# Nanobody variants against Kaistia nitrate reductase

The target is nitrate reductase from Kaistia: MRFLNPFAPREPAVNVEASARIKAWTRVALGLDEAARVLVHELACARPGCPPRETVVLVVPADAPPFRIALHRAMHELTEADLATAWRDRPPVEAD

Our starting nanobody, numbered sequentially rather than by an antibody scheme: QVQLQESGGGLVQPGSSLRLSCAASGFTFSDYFMHWVRQAPGKGPEWVSIIDPDSDLINYATSVKGRFSISRDNPSKTLYLQMNSLRPEDSAVYYCARDPFGEEAPNHQDPYDYRGQGTQVTVSS

Co-folded model of the target and the binder:
């Protein structure tokens, strides 16, 4: 299955707009330049006790390792403050 | 059942080229972001490169940019790393690794959920 399933229903318009906001808020929160790529994906959360929806944000900088956060809300439920807080408080990348 | 198997490493002189391969099985290879990661003796893992399912998003660590090239062949479920102009500091065990991004997984904050056994690259000076 690809990142986007061609047999799934098209993403609702509200999620397209929410995705765009989350990317923009992420760029601002992290001071990203145009060379960095930001990807957003909404999933059912697989963890026990998790809320039904989770949003994962992946950042791929031009010349540094990719990094990510997960927020336990649907895309349309997220605010700019939510993204700013999540990026500020993110766990450090796992070390050896 | 997810399996990744690296090959193509060896002992070479500085300035040489090598091509690493990673054979994937037990999952839908064409759906996943993939990485190359390396680990030199006494050091932590160092990220080398990322490639998305369609080979549209490709990026490299600064230390290898311009010398290394990641690619994939989805029909054959194989990931590649072409390494040119090899230097002694490139000596390491090289691993391919699967990224869980876009998949339901227990922990989406980990950048790699599976990796292979690795292939040794040694560049003698």
């Amino acid at each position: 299955m690809r990142f986007l399933n061609p047999f799934a229903p098209r993403e609702p318009a509200v999620n397209v707009e929410a995705s765009a906001r989350i990317k923009a808020w992420t760029r601002v929160a992290l001071g990203l330049d145009e060379a960095a790529r930001v990807l957003v994906h909404e999933l059912a959360c697989a963890r026990p006790g998790c809320p039904p929806r989770e949003t994962v944000v992946l950042v791929v900088p031009a010349d540094a390792p990719p990094f990510r956060i997960a927020l336990h809300r649907a895309m349309h439920e997220l605010t700019e403050a939510d993204l700013a807080t999540a990026w500020r408080d993110r766990p450090p990348v796992e070390a050896d | 059942q997810v399996q990744l198997q690296e090959s193509g490493g060896g002992l070479v002189q500085p300035g040489s080229s090598l091509r690493l391969s990673c054979a994937a099985s037990g999952f839908t290879f064409s759906d996943y972001f993939m990485h190359w990661v390396r680990q030199a003796p006494g050091k932590g893992p160092e990220w080398v490169s990322i490639i998305d399912p369609d080979s549209d998003l490709i990026n490299y660590a600064t230390s290898v940019k311009g010398r290394f090239s990641i690619s994939r062949d989805n029909p054959s479920k194989t990931l590649y790393l072409q390494m040119n102009s090899l230097r002694p500091e490139d000596s390491a065990v090289y691993y391919c690794a699967r990224d869980p991004f876009g998949e339901e997984a227990p922990n989406h904050q980990d950048p790699y959920d599976y990796r292979g056994q690795g292939t040794q690259v040694t560049v003698s000076s």

However plausible they look, the structures and binding effects here are computed, not measured.

## 1. P100R+A105E

We begin in the binder's CDR3, where Pro100 and Ala105 become charged. Neither has known partners, because the starting design cannot be placed reliably on the target. Predicted affinity falls. The placement stays uncertain, so contacts offer no explanation, and the start remains our baseline.

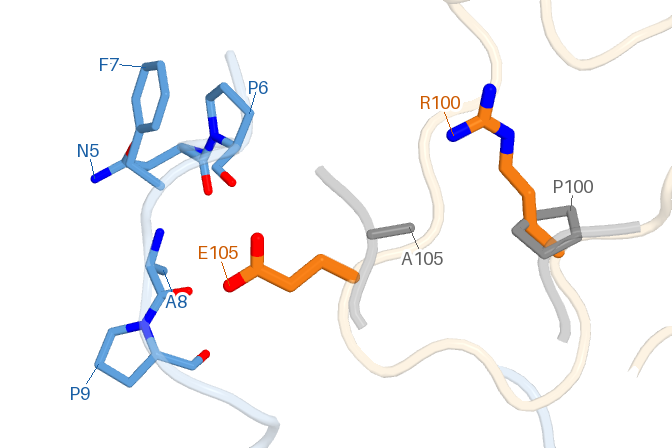
P100R+A105E near target Asn5 through Pro9, with old side chains gray, new ones orange and target residues blue. Here and below, any dashes link polar atoms that lie close in one sampled model; only those that persist from model to model count as bonds in the text.

## 2. L57K+P111Q

Next, Leu57 in CDR2 takes a positive charge and Pro111 in CDR3 becomes glutamine. This is predicted to impair binding. With no dependable interface before or after, we cannot say why.

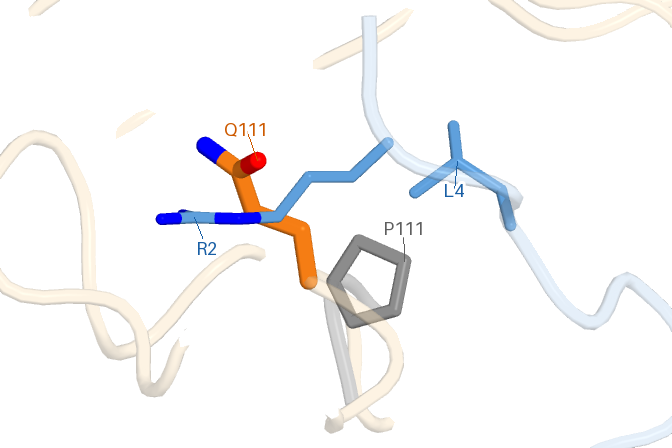
P111Q, with target Arg2 and Leu4.

## 3. I50N+L57G

Now two hydrophobic CDR2 residues change: Ile50 turns polar and Leu57 loses its side chain. Predicted affinity decreases. The binding geometry is still unresolved, so blaming lost nonpolar surface is only a guess.

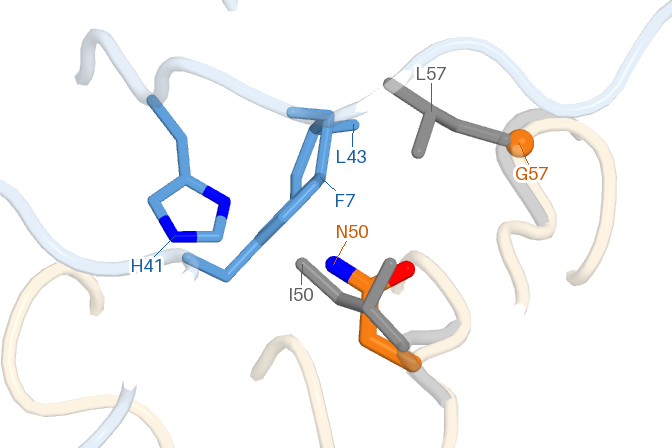
I50N+L57G, with target Phe7, His41 and Leu43.

## 4. F101R+D110I

Back in CDR3, aromatic Phe101 becomes arginine and acidic Asp110 becomes isoleucine, making the loop more positive. Predicted affinity falls, and there are no trustworthy contacts to interpret.

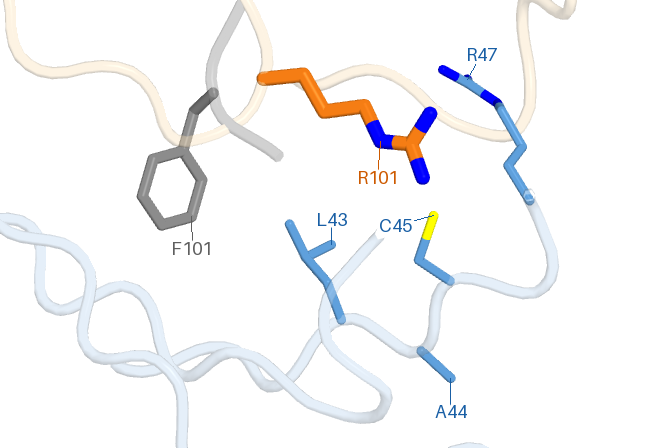
F101R near target Leu43, Ala44, Cys45 and Arg47.

## 5. D99G+P100L

Here CDR3 trades the charge of Asp99 and the ring of Pro100 for a freer backbone. The pair is predicted to impair binding. Flexibility may carry a cost, but the complex is too uncertain to tell.

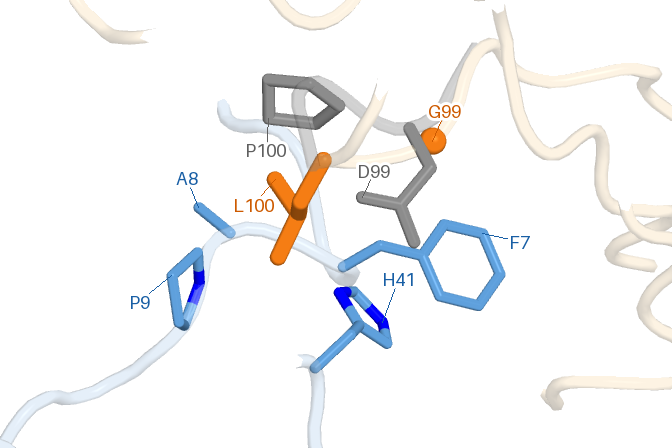
D99G+P100L, with target Phe7, Ala8, Pro9 and His41.

## 6. P100E+D110W

In the same loop, Pro100 becomes an acid and Asp110 a large aromatic. Predicted affinity decreases, again without a clear binding site to explain it. We keep the starting design.

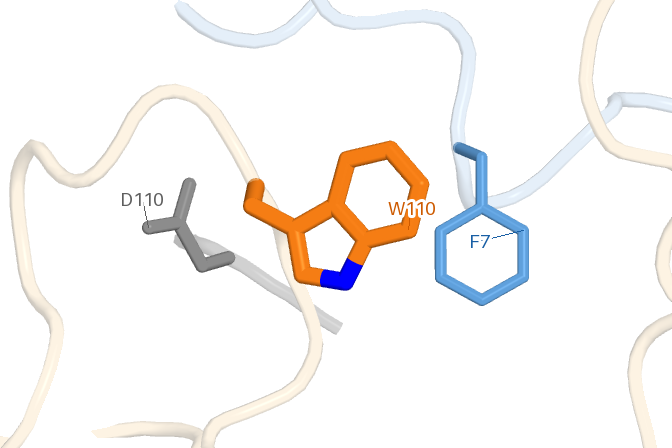
D110W beside target Phe7.

## 7. E103Q+H108P

Still in CDR3, Glu103 loses its charge and His108 becomes proline. Neither has contacts we can assign beforehand. Predicted affinity rises sharply, and this variant becomes the baseline.

We now have a well-defined complex, yet Gln103 only grazes target Leu43, and Pro108 has no lasting partner. Direct contacts therefore don't explain the gain. Proline restricts the backbone and may hold the loop in a useful shape, or removing the charge may help. We cannot separate the two.

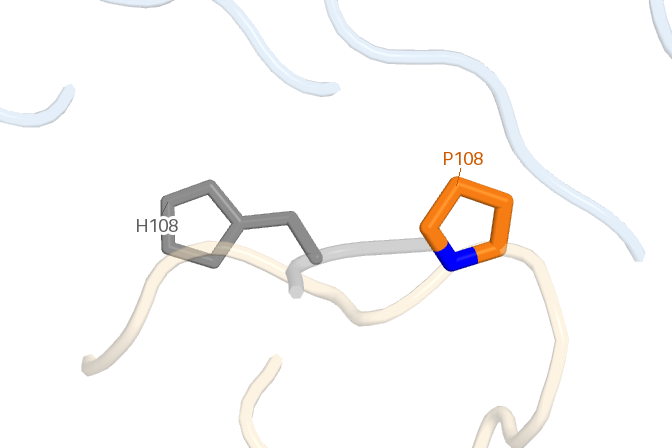
H108P, with no target residue close enough to draw.

## 8. D56G+L57F

In CDR2, Asp56, which brushes target Arg37, becomes glycine. Leu57, resting against target Arg37, Leu39 and Val60, becomes phenylalanine. Predicted affinity falls.

Gly56 makes no persistent contact, and Phe57 keeps Arg37 and Val60 but misses Leu39. Binder Phe33 also leaves target Leu58. A flat ring may fit these strands less well than branched leucine, though the glycine could contribute.

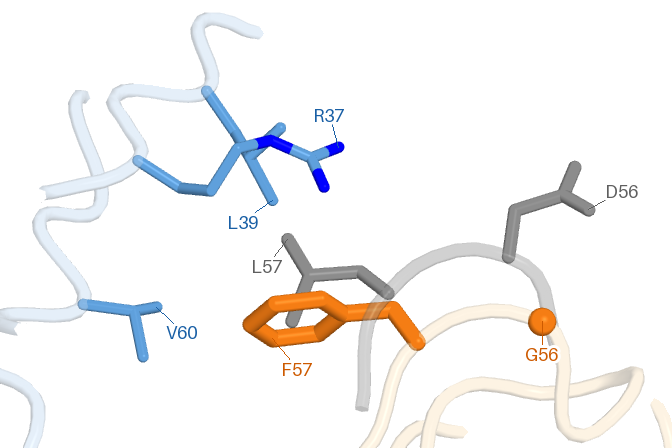
D56G+L57F against target Arg37, Leu39 and Val60.

## 9. L57V+G102N

This time Leu57 shrinks to valine over that same patch. Gly102 in CDR3, whose backbone hydrogen-bonds to target His41, becomes asparagine. Predicted affinity decreases steeply.

The binder no longer settles in a definite position. Valine may lack reach, and asparagine may disfavor a backbone shape that glycine adopts easily.

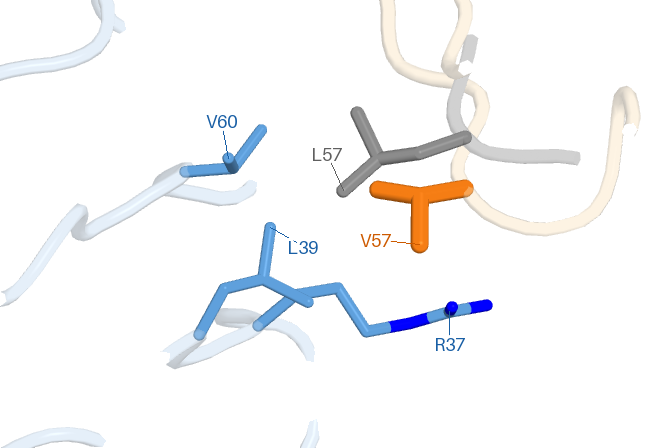
L57V, with target Arg37, Leu39 and Val60.

## 10. L57D+F101Y

Now Leu57, beside target Arg37, becomes an acid. Phe101 in CDR3, lying across target Leu39, Val40, His41, Val56 and Leu58, gains a hydroxyl. Together they are predicted to impair binding severely.

No reliable interface remains. Both mutations bring polar groups to largely nonpolar surfaces, where shedding water is probably costly.

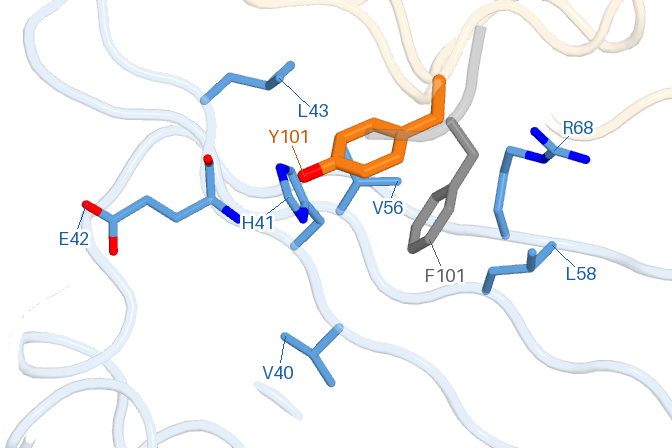
F101Y overlaid on the baseline complex, with target residues including Val40, His41, Val56 and Leu58.

## 11. E104W+P106E

Further along CDR3, Glu104, in light contact with target Leu43, becomes tryptophan. Pro106, nestled against target Val56, Arg68 and Ala70, becomes glutamate. Predicted affinity falls a long way.

The docking becomes uncertain. Tryptophan may be too bulky, or the new acid may sit poorly near target Val56 and Glu54.

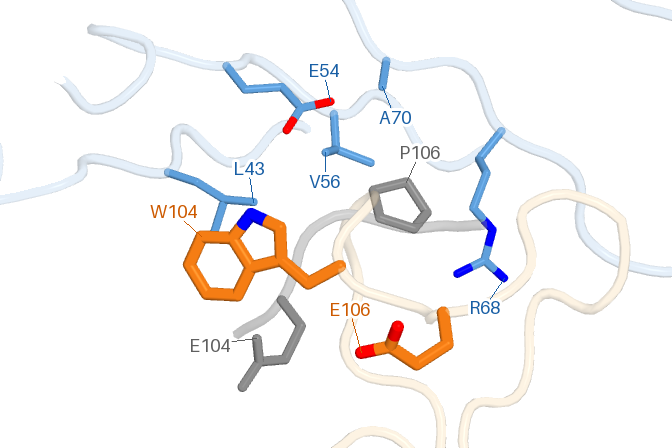
E104W+P106E overlaid on the baseline complex, with target Leu43, Glu54, Val56, Arg68 and Ala70.

## 12. F33V+D99E

Phe33 in CDR1, which leans on target Leu58, becomes valine. Asp99 in CDR3, salt-bridged to target Arg68, grows by one carbon. We see a large decrease in predicted affinity.

Glu99 keeps the bridge and reaches target His41 and Leu58, while Val33 just skims target Leu39. The binder shifts: its Pro111 settles against Arg68, but its Phe101 loses Leu39 and His41, and its Trp47 loses target Ala64. Keeping a salt bridge apparently cannot compensate for disturbed aromatic packing.

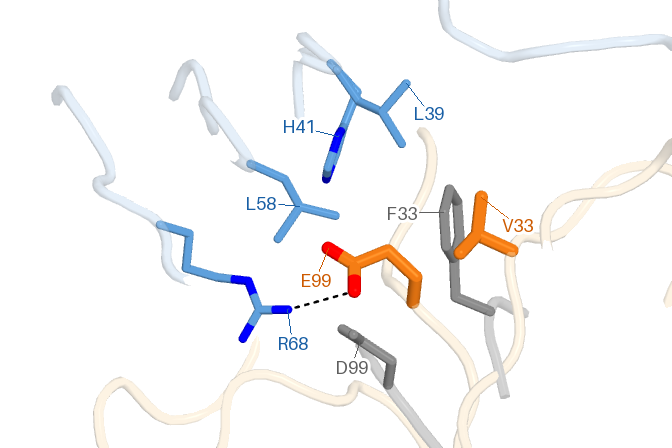
F33V+D99E, with target Leu39, His41, Leu58 and Arg68.

## 13. H35V+Q103F

Two polar residues turn hydrophobic: His35 in CDR1, at the fringe of target Pro66 and Arg68, and Gln103 in CDR3, grazing target Leu43. Predicted affinity falls sharply.

The complex loses definition, which such faint contacts hardly explain. Perhaps one of these residues supports the binder's own loop structure.

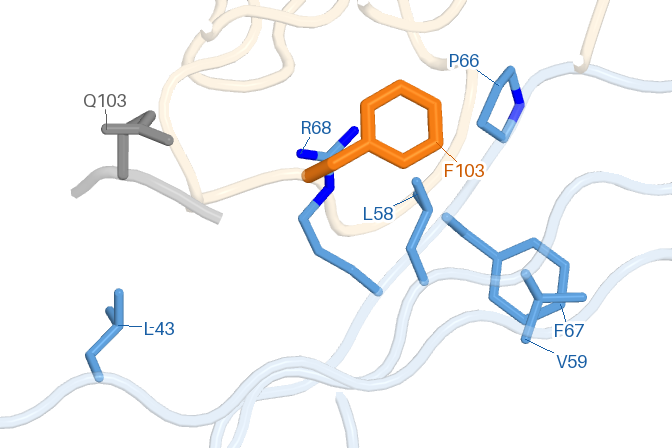
Q103F overlaid on the baseline complex, with target residues including Leu43, Leu58, Pro66 and Arg68.

## 14. P106Q+P111L

Two CDR3 prolines are replaced. Pro106 sits against target Val56, Arg68 and Ala70, while Pro111 only just reaches Arg68. Predicted affinity increases, and we carry both mutations into the baseline.

The new side chains touch little: Gln106 brushes target Arg47, and Leu111 brushes target Pro66 and Arg68. Elsewhere, though, binder Pro108 now meets target Ala70. In the framework, Thr62 contacts target Asp63 and Lys65 forms a salt bridge with it, although Trp47 leaves target Ala64. The gain plausibly comes from a reseated interface, and neither mutation can claim it alone.

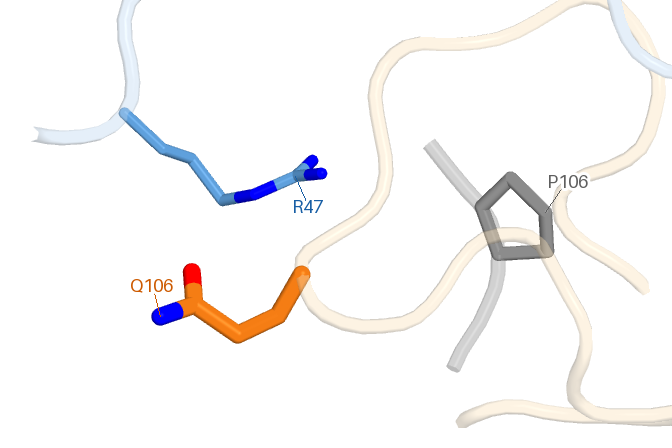
P106Q beside target Arg47.

## 15. E104G+P108H

In CDR3, Glu104, lightly touching target Leu43 and Ala44, becomes glycine. Pro108, on target Ala70, returns to histidine. This is predicted to impair binding greatly.

Notice that His108 looks well connected, contacting target Leu43 and Val56 and hydrogen-bonding to target Glu54. Binder Ile50 also gains target Pro66, while binder Thr62 loses target Asp63. Removing a proline and adding a glycine may loosen the loop enough to outweigh the new contacts. That reading agrees with variant 7, though neither isolates position 108.

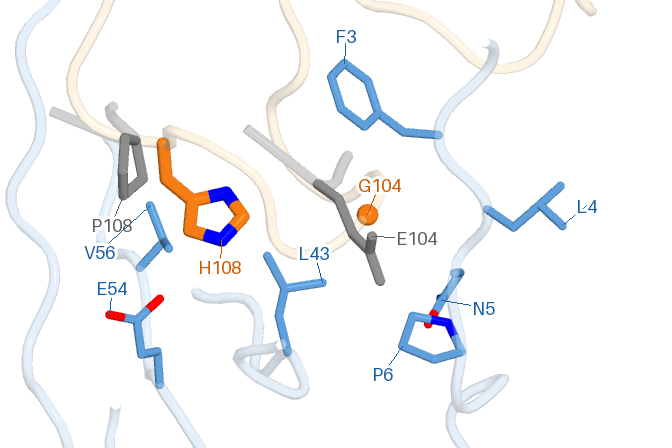
E104G+P108H, with target Leu43, Glu54, Val56 and Phe3 through Pro6.

## 16. H35Q+L57Y

His35 in CDR1, skirting target Pro66 and Arg68, becomes glutamine. Leu57 in CDR2, on target Arg37, Leu39 and Val60, becomes tyrosine. Predicted affinity decreases dramatically.

We can no longer place the binder with confidence. Tyrosine may crowd the leucine's site, or His35 may have a structural role that glutamine cannot fill.

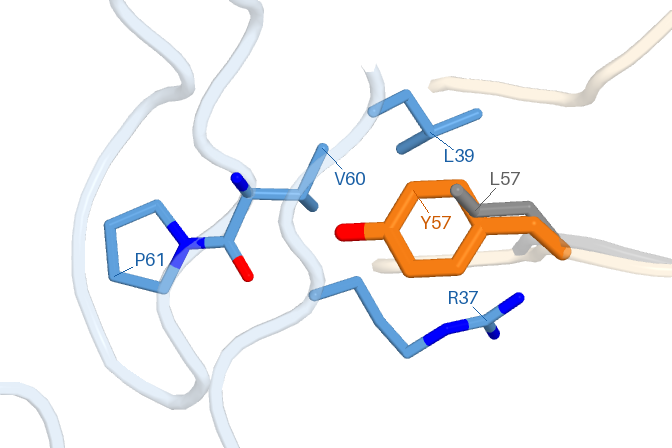
L57Y overlaid on the baseline complex, with target Arg37, Leu39, Val60 and Pro61.

## 17. F33D+P100V

Phe33 in CDR1, now covering target Leu39 and Leu58, becomes aspartate. Pro100 in CDR3, marginally touching target Arg68, becomes valine. Predicted affinity falls steeply.

No convincing complex emerges. A charge facing two leucines is probably unfavorable, and losing the proline may also reshape CDR3.

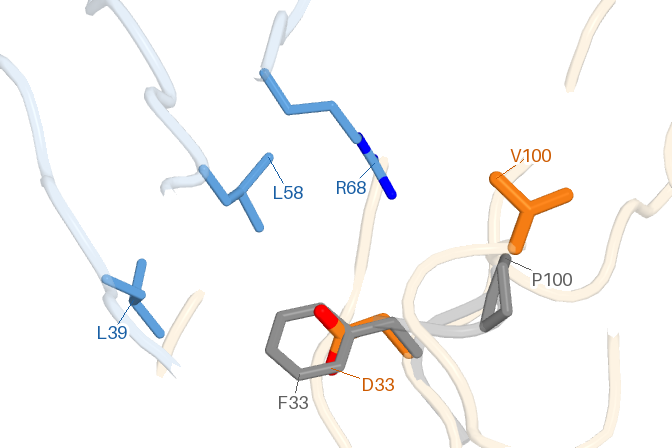
F33D+P100V overlaid on the baseline complex, with target Leu39, Leu58 and Arg68.

## What this target asks of a binder

Our best design is variant 14, carrying E103Q+P106Q+H108P+P111L. Its interface is confidently modelled, and its predicted affinity is far above the start's.

Here is its sequence: QVQLQESGGGLVQPGSSLRLSCAASGFTFSDYFMHWVRQAPGKGPEWVSIIDPDSDLINYATSVKGRFSISRDNPSKTLYLQMNSLRPEDSAVYYCARDPFGQEAQNPQDLYDYRGQGTQVTVSS

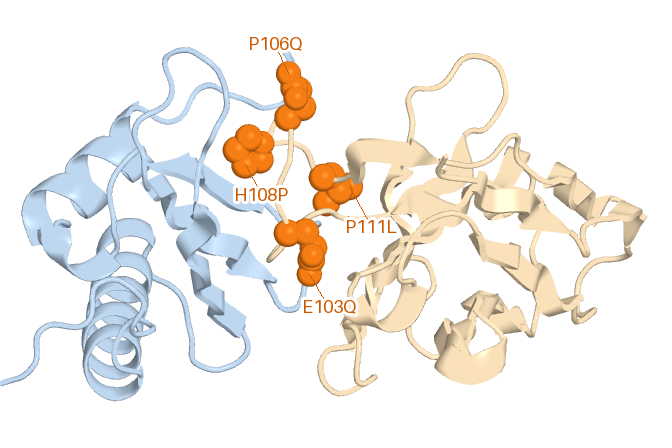
The final complex, with the target pale blue, the binder pale orange and side chains that differ from the start as orange spheres.

First, the predictions favor nonpolar side chains over the target's strands. Binder Phe101 covers the patch around target Leu39, Val56 and Leu58, and binder Phe33 joins it on the two leucines. The binder's aliphatic Ile50 and Leu57 meet target Val60.

Second, they favor complementary charges and hydrogen bonds around that core. Binder Asp99 pairs with target Arg68, and binder Lys65 with target Asp63. Binder Asn59 and Lys65 bond to the target backbone at Pro61 and Ala62, while binder Ala105 and Asp110 use their backbones to hold target Arg47 and Arg68. The framework also supplies Trp47, against target Pro65 and Pro66.

Third, they favor a CDR3 with neutral Gln103 and rigid Pro108, joined by Gln106 and Leu111, probably more for loop shape than for direct contact.

Because the mutations come in pairs, the warnings are tentative. The predictions argue against shrinking or charging binder Phe33, adding polarity at Phe101, or replacing Leu57, His35 or Gly102. They also argue against trading loop rigidity around position 108 for extra contacts.